# Fitting a nanobody to CutA, swap by swap

The surface this nanobody covered on CutA, a bacterial divalent-cation tolerance protein, took in parts of two helices, the loops beside them and a patch of beta strand. It mixed acidic side chains with aromatic and other nonpolar ones.

Target sequence: MPQLLIYITASSPDEALAIGETLVGERLAACVNILPGMISMYWWQGEVQQDEECVLIAKTRDTQVESLIARVKELHSYDCPCVVALPIEKGNPAFLQWIDEQTG

Starting nanobody: QVQLVESGGALVQPGGSLRLSCAASGRPLSEFLMRWYRQAPGKEREWVAYINESGSVTLYEDSVKGRFTISRDDARNTVYLQMNSLKPEDTAVYYCAAVLRKRFRPDIYWGQGTQVTVSS

Here is the predicted structure of the unmutated complex.
Amino acid sequence: MPQLLIYITASSPDEALAIGETLVGERLAACVNILPGMISMYWWQGEVQQDEECVLIAKTRDTQVESLIARVKELHSYDCPCVVALPIEKGNPAFLQWIDEQTG
Amino acid sequence: QVQLVESGGALVQPGGSLRLSCAASGRPLSEFLMRWYRQAPGKEREWVAYINESGSVTLYEDSVKGRFTISRDDARNTVYLQMNSLKPEDTAVYYCAAVLRKRFRPDIYWGQGTQVTVSS
């Protein structure tokens, strides 16, 4: 089963920490990375808005993705959060195996 | 606008229990997901517990899991945090927060906090 990076944005570092702890603790992700200080830009109410957000990257396997997305949606302060999966085409085999071992 | 007032903080011995209350006025709590946070002296604020709008989903930070329980009573417009098996590291000011989900920028309303001290 393929391993995946899950790209998630959050409103704040506090939110990213809460979601990340939950995903790892429930074995929905093998690990997470939290990168504060992300500048986002998007159209809102007729103008391009600029905000500071937080990036949360989760590393998981294919079998966990539906549950991971559902869990993020439950916890997230956005009503339509960015939670998207990017397949890992190639990687260090030992690390990919470790992802499988830590999830499920 | 929603206003939140926490109560129930006290000095308690290790192993003891407390129940914190977060009473809301101005808007129904049923509109909000609710979180408890805490801040110990000299430390950053950390999340403690979460309950969604309907009450069907709860979450806890790992160090309090199994000891703390969040609940809501929307008829009384109040959220509770039942804290059991209290430890000295639980000493902090506890804040409730009401979060209105939005597309990009949630509205977050904070209470003033209630002090919990766990010491022998």
């Amino acid at each position: 089963m393929p391993q995946l990076l899950i790209y998630i944005t959050a409103s704040s570092p506090d939110e990213a920490l809460a979601i990340g702890e939950t995903l790892v603790g429930e074995r929905l992700a093998a690990c997470v990375n939290i990168l504060p200080g992300m500048i986002s830009m998007y159209w809102w109410q007729g103008e391009v808005q600029q905000d500071e957000e937080c990036v949360l990257i989760a590393k998981t396997r294919d079998t966990q993705v539906e549950s991971l997305i559902a869990r993020v949606k439950e916890l997230h302060s956005y009503d339509c959060p960015c939670v998207v999966a990017l397949p890992i085409e190639k990687g260090n085999p030992a690390f990919l195996q470790w992802i499988d071992e830590q999830t499920g | 606008q929603v206003q939140l007032v926490e109560s129930g903080g006290a000095l308690v011995q290790p192993g003891g229990s407390l129940r914190l209350s977060c009473a809301a006025s101005g808007r129904p709590l049923s509109e909000f997901l609710m979180r408890w946070y805490r801040q110990a002296p000299g430390k950053e604020r950390e999340w403690v517990a979460y309950i969604n709008e309907s009450g069907s989903v709860t979450l806890y930070e790992d160090s309090v899991k199994g000891r703390f329980t969040i609940s809501r009573d929307d008829a009384r417009n109040t959220v509770y945090l039942q804290m059991n098996s209290l430890k000295p590291e639980d000493t902090a000011v506890y804040y409730c927060a009401a979060v209105l989900r939005k597309r990009f920028r949630p509205d977050i309303y904070w209470g003033q906090g209630t002090q919990v001290t766990v010491s022998s």

On the target, the helical portion included D14 to T22 and R71 to L75. The loops supplied S11 and H76 to C80, and the strands Y42, W44 and D51. Nanobody residues are numbered sequentially, without an antibody scheme.

Every structure and binding outcome here was computed, with no measurement behind it. Each trial made one or two swaps in the reference, the best design up to that point.

## 1. F104S and R105S

With F104S and R105S, the nanobody was predicted to bind less strongly than the starting reference. Two small serines replaced an aromatic ring and a positive charge in CDR3, the third binding loop. Neither design could be placed reliably on CutA, so no contacts explained the drop.

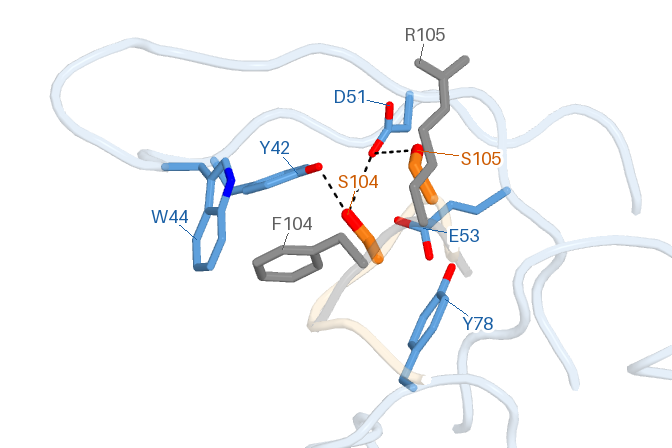
F104S and R105S, with old side chains in gray, new ones in orange and target residues, including Y42, W44 and D51, in blue. These views use one predicted model apiece and draw its polar contacts as dashes; the text goes by what most predictions agree on, which may be fewer bonds.

## 2. R101S and F104V

Putting R101S and F104V into the binder weakened predicted binding. CDR3 again gave up a charge and a ring, although position 104 stayed nonpolar. With both poses uncertain, the cause remained open.

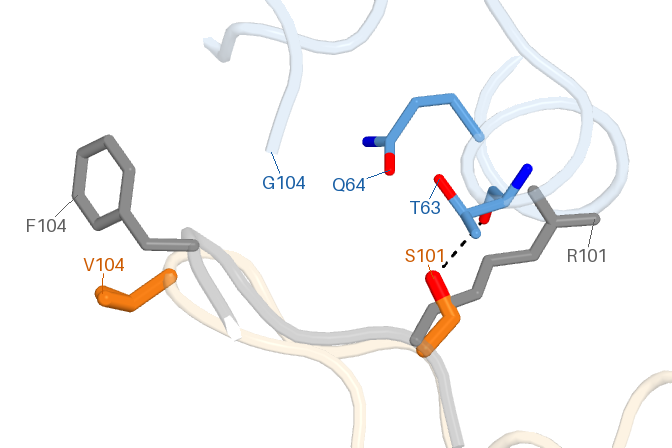
R101S and F104V with target T63 and Q64, the old binder laid onto the new pose.

## 3. R35K

Once the binder took on R35K, its engagement with CutA was expected to suffer. This CDR1 swap kept the positive charge, so arginine's reach or its broader hydrogen-bonding group may have mattered, but neither model was dependable enough to tell.

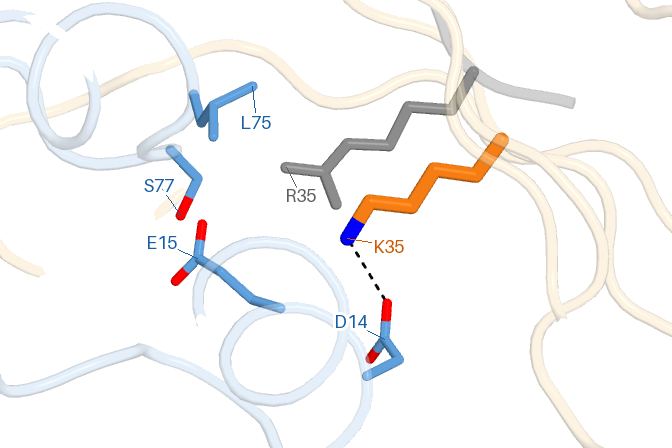
R35K with target D14, E15, L75 and S77.

## 4. R101N and R105K

Relative to the reference, R101N and R105K made a poorer predicted binder. One CDR3 arginine became a shorter neutral amide, while the other kept its charge as lysine. There were no trustworthy contacts to compare.

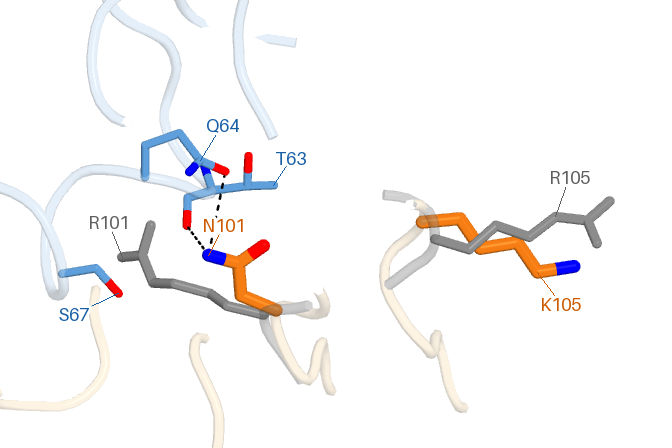
R101N and R105K with target T63, Q64 and S67, the old binder laid onto the new pose.

## 5. R105Y and P106Q

In the predictions, R105Y with P106Q seemed unfavorable to binding. The pair exchanged a charge for a ring and removed proline's restraint on the CDR3 backbone. Again the poses were too uncertain to interpret, and the starting design remained the reference.

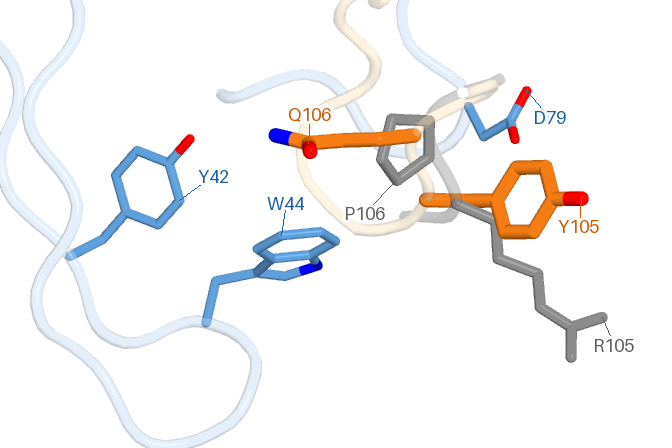
R105Y and P106Q with target Y42, W44 and D79, the old binder laid onto the new pose.

## 6. V57T and K102L

The variant with V57T and K102L was predicted to bind more strongly than the reference. Unlike its parent, it had a credible pose. In CDR2, T57 rested against target E74 and hydrogen-bonded to it, something valine's side chain cannot do. In CDR3, L102 lay against target W44 and shared a backbone hydrogen bond with target D79.

Leucine plausibly suited the broad tryptophan ring better than lysine had, though this trial could not divide the credit. Both swaps were carried forward.

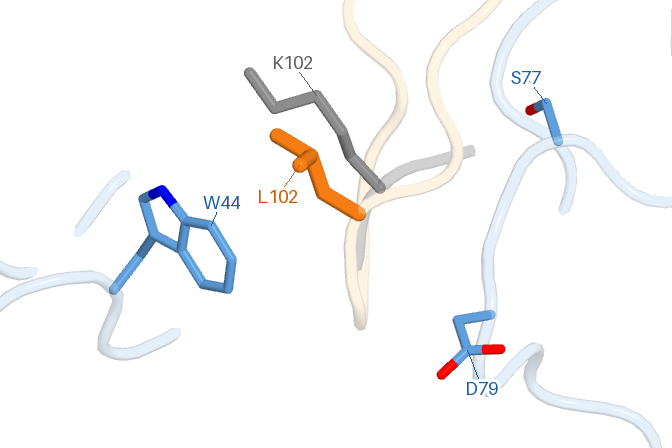
K102L with target W44, S77 and D79.

## 7. Y50W

Y50W in the binder strengthened predicted binding. The CDR2 tyrosine had touched target L75 and hydrogen-bonded to the backbone of target E74. Tryptophan instead leaned on E15 and A18 of the other target helix. Its larger ring may have covered the surface around that small alanine well enough to offset the old contacts, as well as the loss of binder R103's contact with target W44. W50 joined the reference.

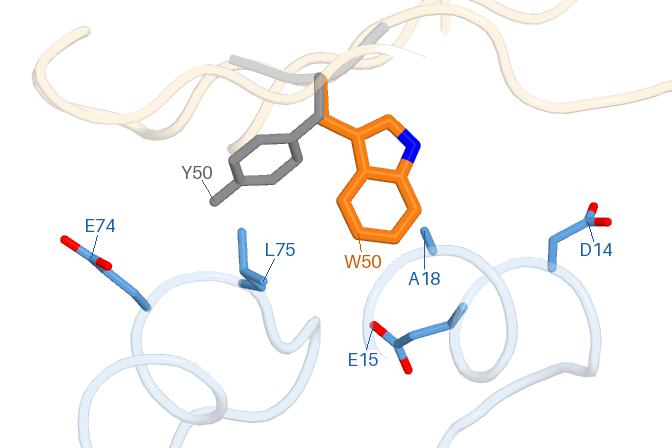
Y50W with target E15, A18, E74 and L75.

## 8. R105Y

With R105Y alone, engagement was expected to be severely impaired. Binder R105 had lain against target W44 while forming a salt bridge with target D51, and the variant had no reliable pose. Tyrosine can cover a ring but cannot pair charges with aspartate, which may have been part of the cost.

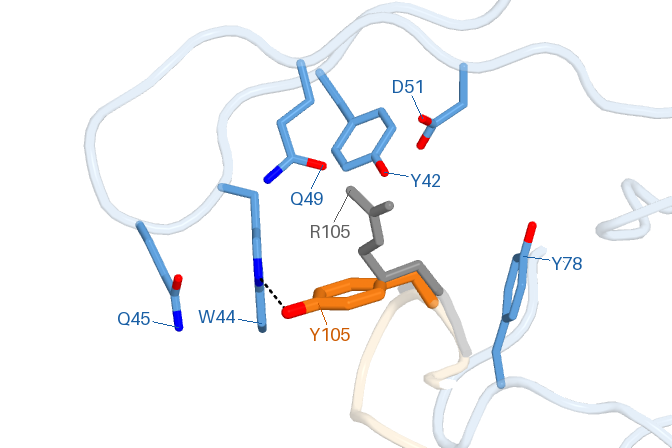
R105Y with target Y42, W44 and D51.

## 9. W50R and R103T

Compared with the reference, W50R and R103T produced a far poorer predicted binder. W50 had covered target E15 and A18, and R103 had bonded backbone to backbone with target C80. The variant could not be positioned with confidence. Since threonine can make the same backbone bond, the missing ring was a reasonable suspect, but neither swap was tested alone.

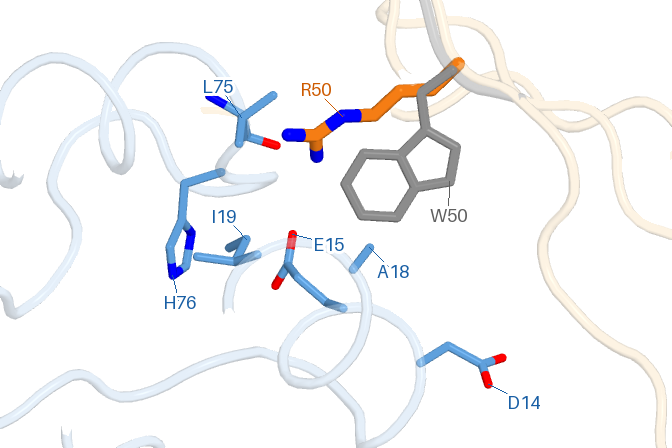
W50R with target E15, A18 and L75, the variant laid onto the earlier design's pose.

## 10. R103Y and P106T

Placed in the reference, R103Y and P106T appeared unfavorable to modelled binding. Y103 kept the backbone bond to target C80, added one to D79 and pressed against W44 and C80. T106 retained proline's contacts with target S77 and Y78 but lost S11.

Elsewhere, binder L33 and F104 gained contacts with target S77 and Y42, respectively. However, binder L59 left target T22, and R101 lost its hydrogen bonds to the target backbone at K73 and E74. Those losses may have outweighed the gains.

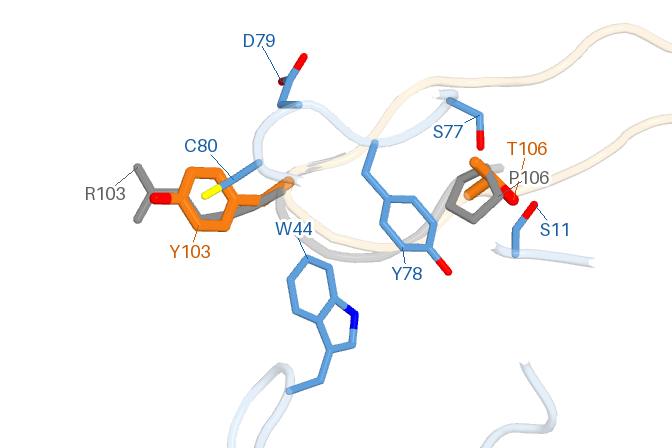
R103Y and P106T with target S11, W44, D79 and C80.

## 11. F104M and R105L

The F104M and R105L variant was predicted to bind far less strongly than the reference. F104 had sat against target W44 and C80, whereas methionine met Y42. L105 touched target S11 and D51, without arginine's salt bridge or its contact with W44.

Binder L102 gained a backbone bond with target S77, and R103 a salt bridge with target D79, while T57 and L59 parted from target E74 and A18, respectively. Taking two side chains off W44 probably contributed to the decline.

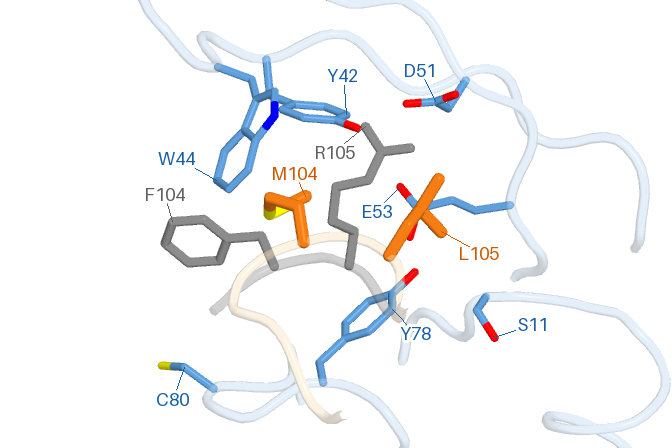
F104M and R105L with target Y42, W44, D51 and C80.

## 12. L102Y and R105Y

Introducing L102Y and R105Y sharply weakened predicted binding. Both original residues had contacted target W44, and with two bulky tyrosines no convincing pose emerged. R105Y had already been very costly alone, so this said little about tyrosine at 102.

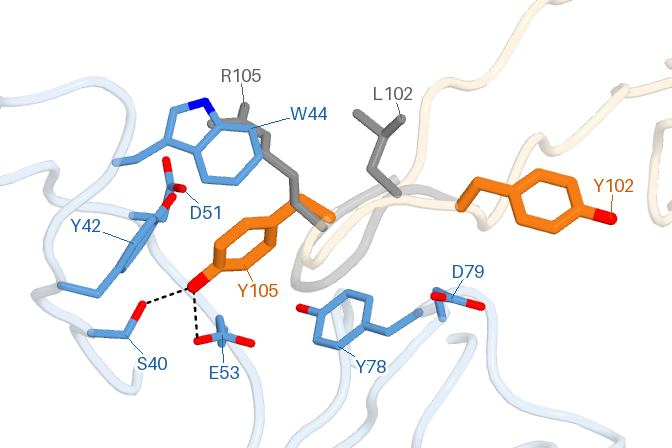
L102Y and R105Y with target W44, D51 and D79.

## 13. L102K and P106G

When the binder took on L102K and P106G, its computed engagement was impaired. K102 kept the backbone bond with target D79 but lost leucine's contact with W44. Proline had nestled against target S11, S77 and Y78, while glycine only grazed the last two and may have loosened the loop.

Binder R101 also lost target Y78, and R105 its salt bridge to target D51. Although R103 gained a backbone bond with target D79, binder E61 came near the similarly charged target E21.

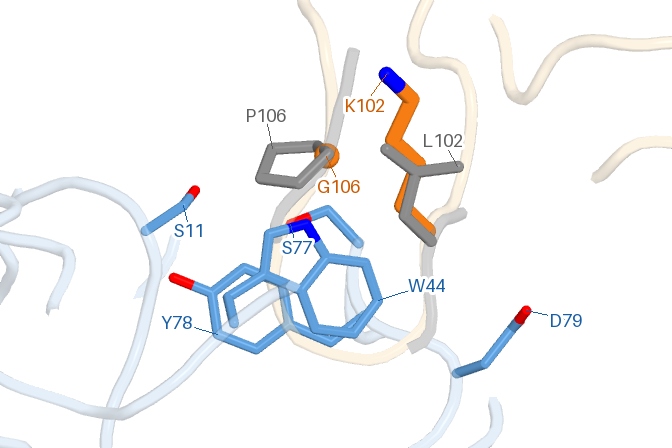
L102K and P106G with target W44, S77, Y78 and D79.

## 14. L59M

Relative to the reference, L59M made the nanobody a poorer predicted binder. Leucine in CDR2 had touched target A18 and T22; methionine kept A18 and traded T22 for L75. That exchange did not clearly explain the result. The design from trial 7 remained the reference.

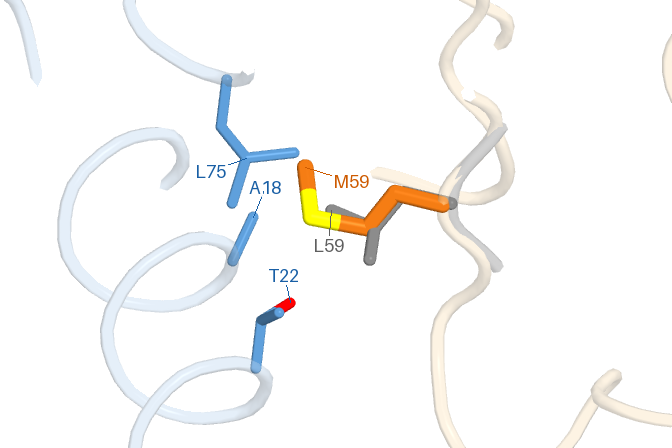
L59M with target A18, T22 and L75.

## 15. T57S and L59M

Together, T57S and L59M seemed favorable to binding in the predictions. S57 preserved threonine's contacts with target E74 and added a hydrogen bond to target R71. M59 now lay against target T22 and L75, where leucine had met A18 and T22. In the binder's framework, Y37 gained a hydrogen bond to target D14, and W47 both touched and hydrogen-bonded to target E21.

Because L59M alone had ranked worse, serine made the difference in this background, perhaps by letting the binder settle differently against the helices. Both swaps were kept.

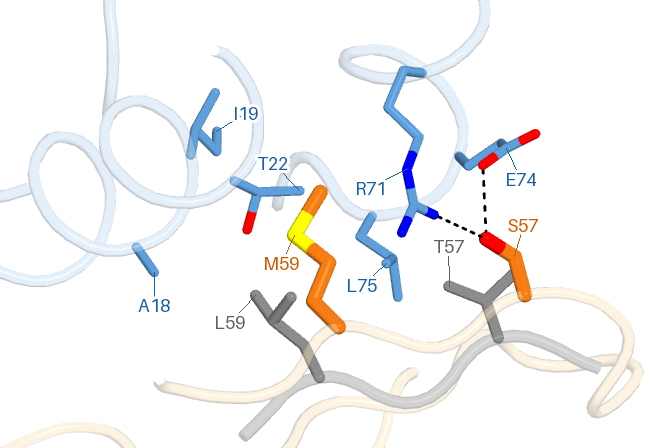
T57S and L59M with target T22, R71, E74 and L75.

## 16. L100I and L102I

With L100I and L102I, the nanobody was predicted to bind much less strongly than the new reference. L100 had only brushed target S77, while L102 had held target W44 and D79. The variant lacked a dependable pose. Isoleucine branches closer to the backbone than leucine, so either swap may have distorted CDR3.

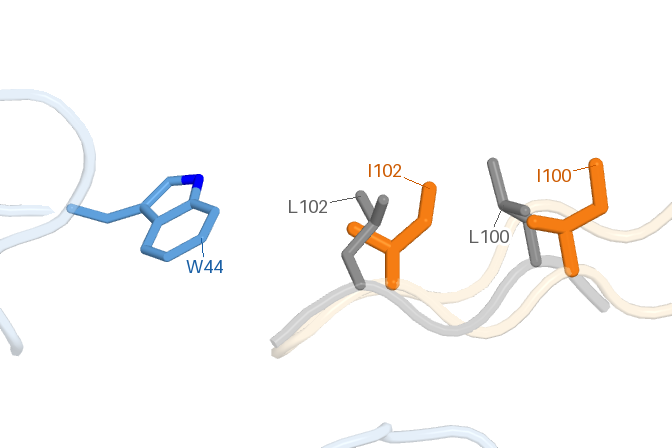
L100I and L102I with target W44.

## 17. W50F and M59K

W50F and M59K in the binder greatly weakened predicted binding. W50 had covered target E15, A18 and L75, and M59 had met target T22 and L75. The variant's placement was uncertain, but shrinking the ring while adding a charge may have spoiled this largely nonpolar fit.

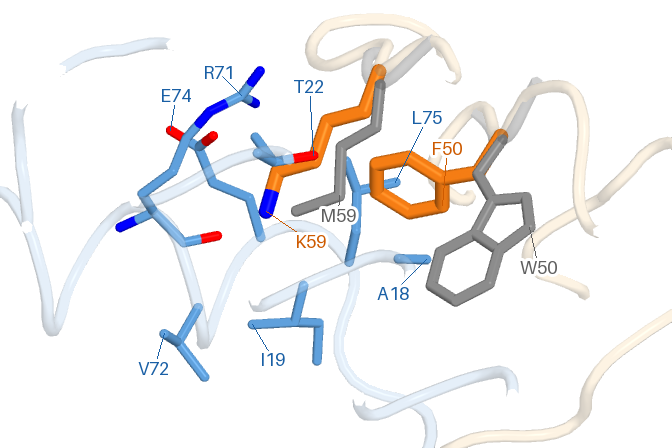
W50F and M59K with target A18, T22 and L75, the variant laid onto the earlier design's pose.

## What CutA wanted from a binder

The best design in the series came from trial 15 and carried Y50W, V57S, L59M and K102L. It ranked far above the start in predicted binding, with moderate confidence in its modelled interface.

Final nanobody: QVQLVESGGALVQPGGSLRLSCAASGRPLSEFLMRWYRQAPGKEREWVAWINESGSSTMYEDSVKGRFTISRDDARNTVYLQMNSLKPEDTAVYYCAAVLRLRFRPDIYWGQGTQVTVSS

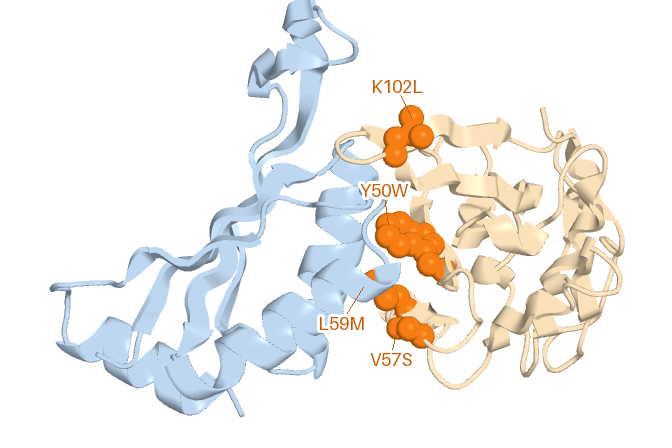
The final complex, with the target in pale blue, the binder in pale orange and side chains that differ from the start as orange spheres.

On the target's helices, the predictions favored a large aromatic at binder position 50, over E15, A18 and L75, and a small hydroxyl at 57, bonding to R71 and E74. Methionine at 59 was favored only alongside that serine. Binder R35 formed a salt bridge with target E15 in the final model, and lysine had been a poorer choice there.

Along the target's loop and strands, the predictions favored leucine at 102, phenylalanine at 104 and arginine at 105, all gathered on target W44. R105's salt bridge to target D51 was absent from the final model, so its packing may have mattered as much as its charge. Binder R101 bonded to the target backbone at K73, E74 and H76, positions 102 and 103 paired backbones with target D79 and C80, and P106 rested on target S11, S77 and Y78.

The changes to avoid, judged mostly from paired swaps, were those that shrank the ring at 50, put a charge at 59, replaced R101 or P106, added branching near the CDR3 backbone, or pulled side chains away from target W44.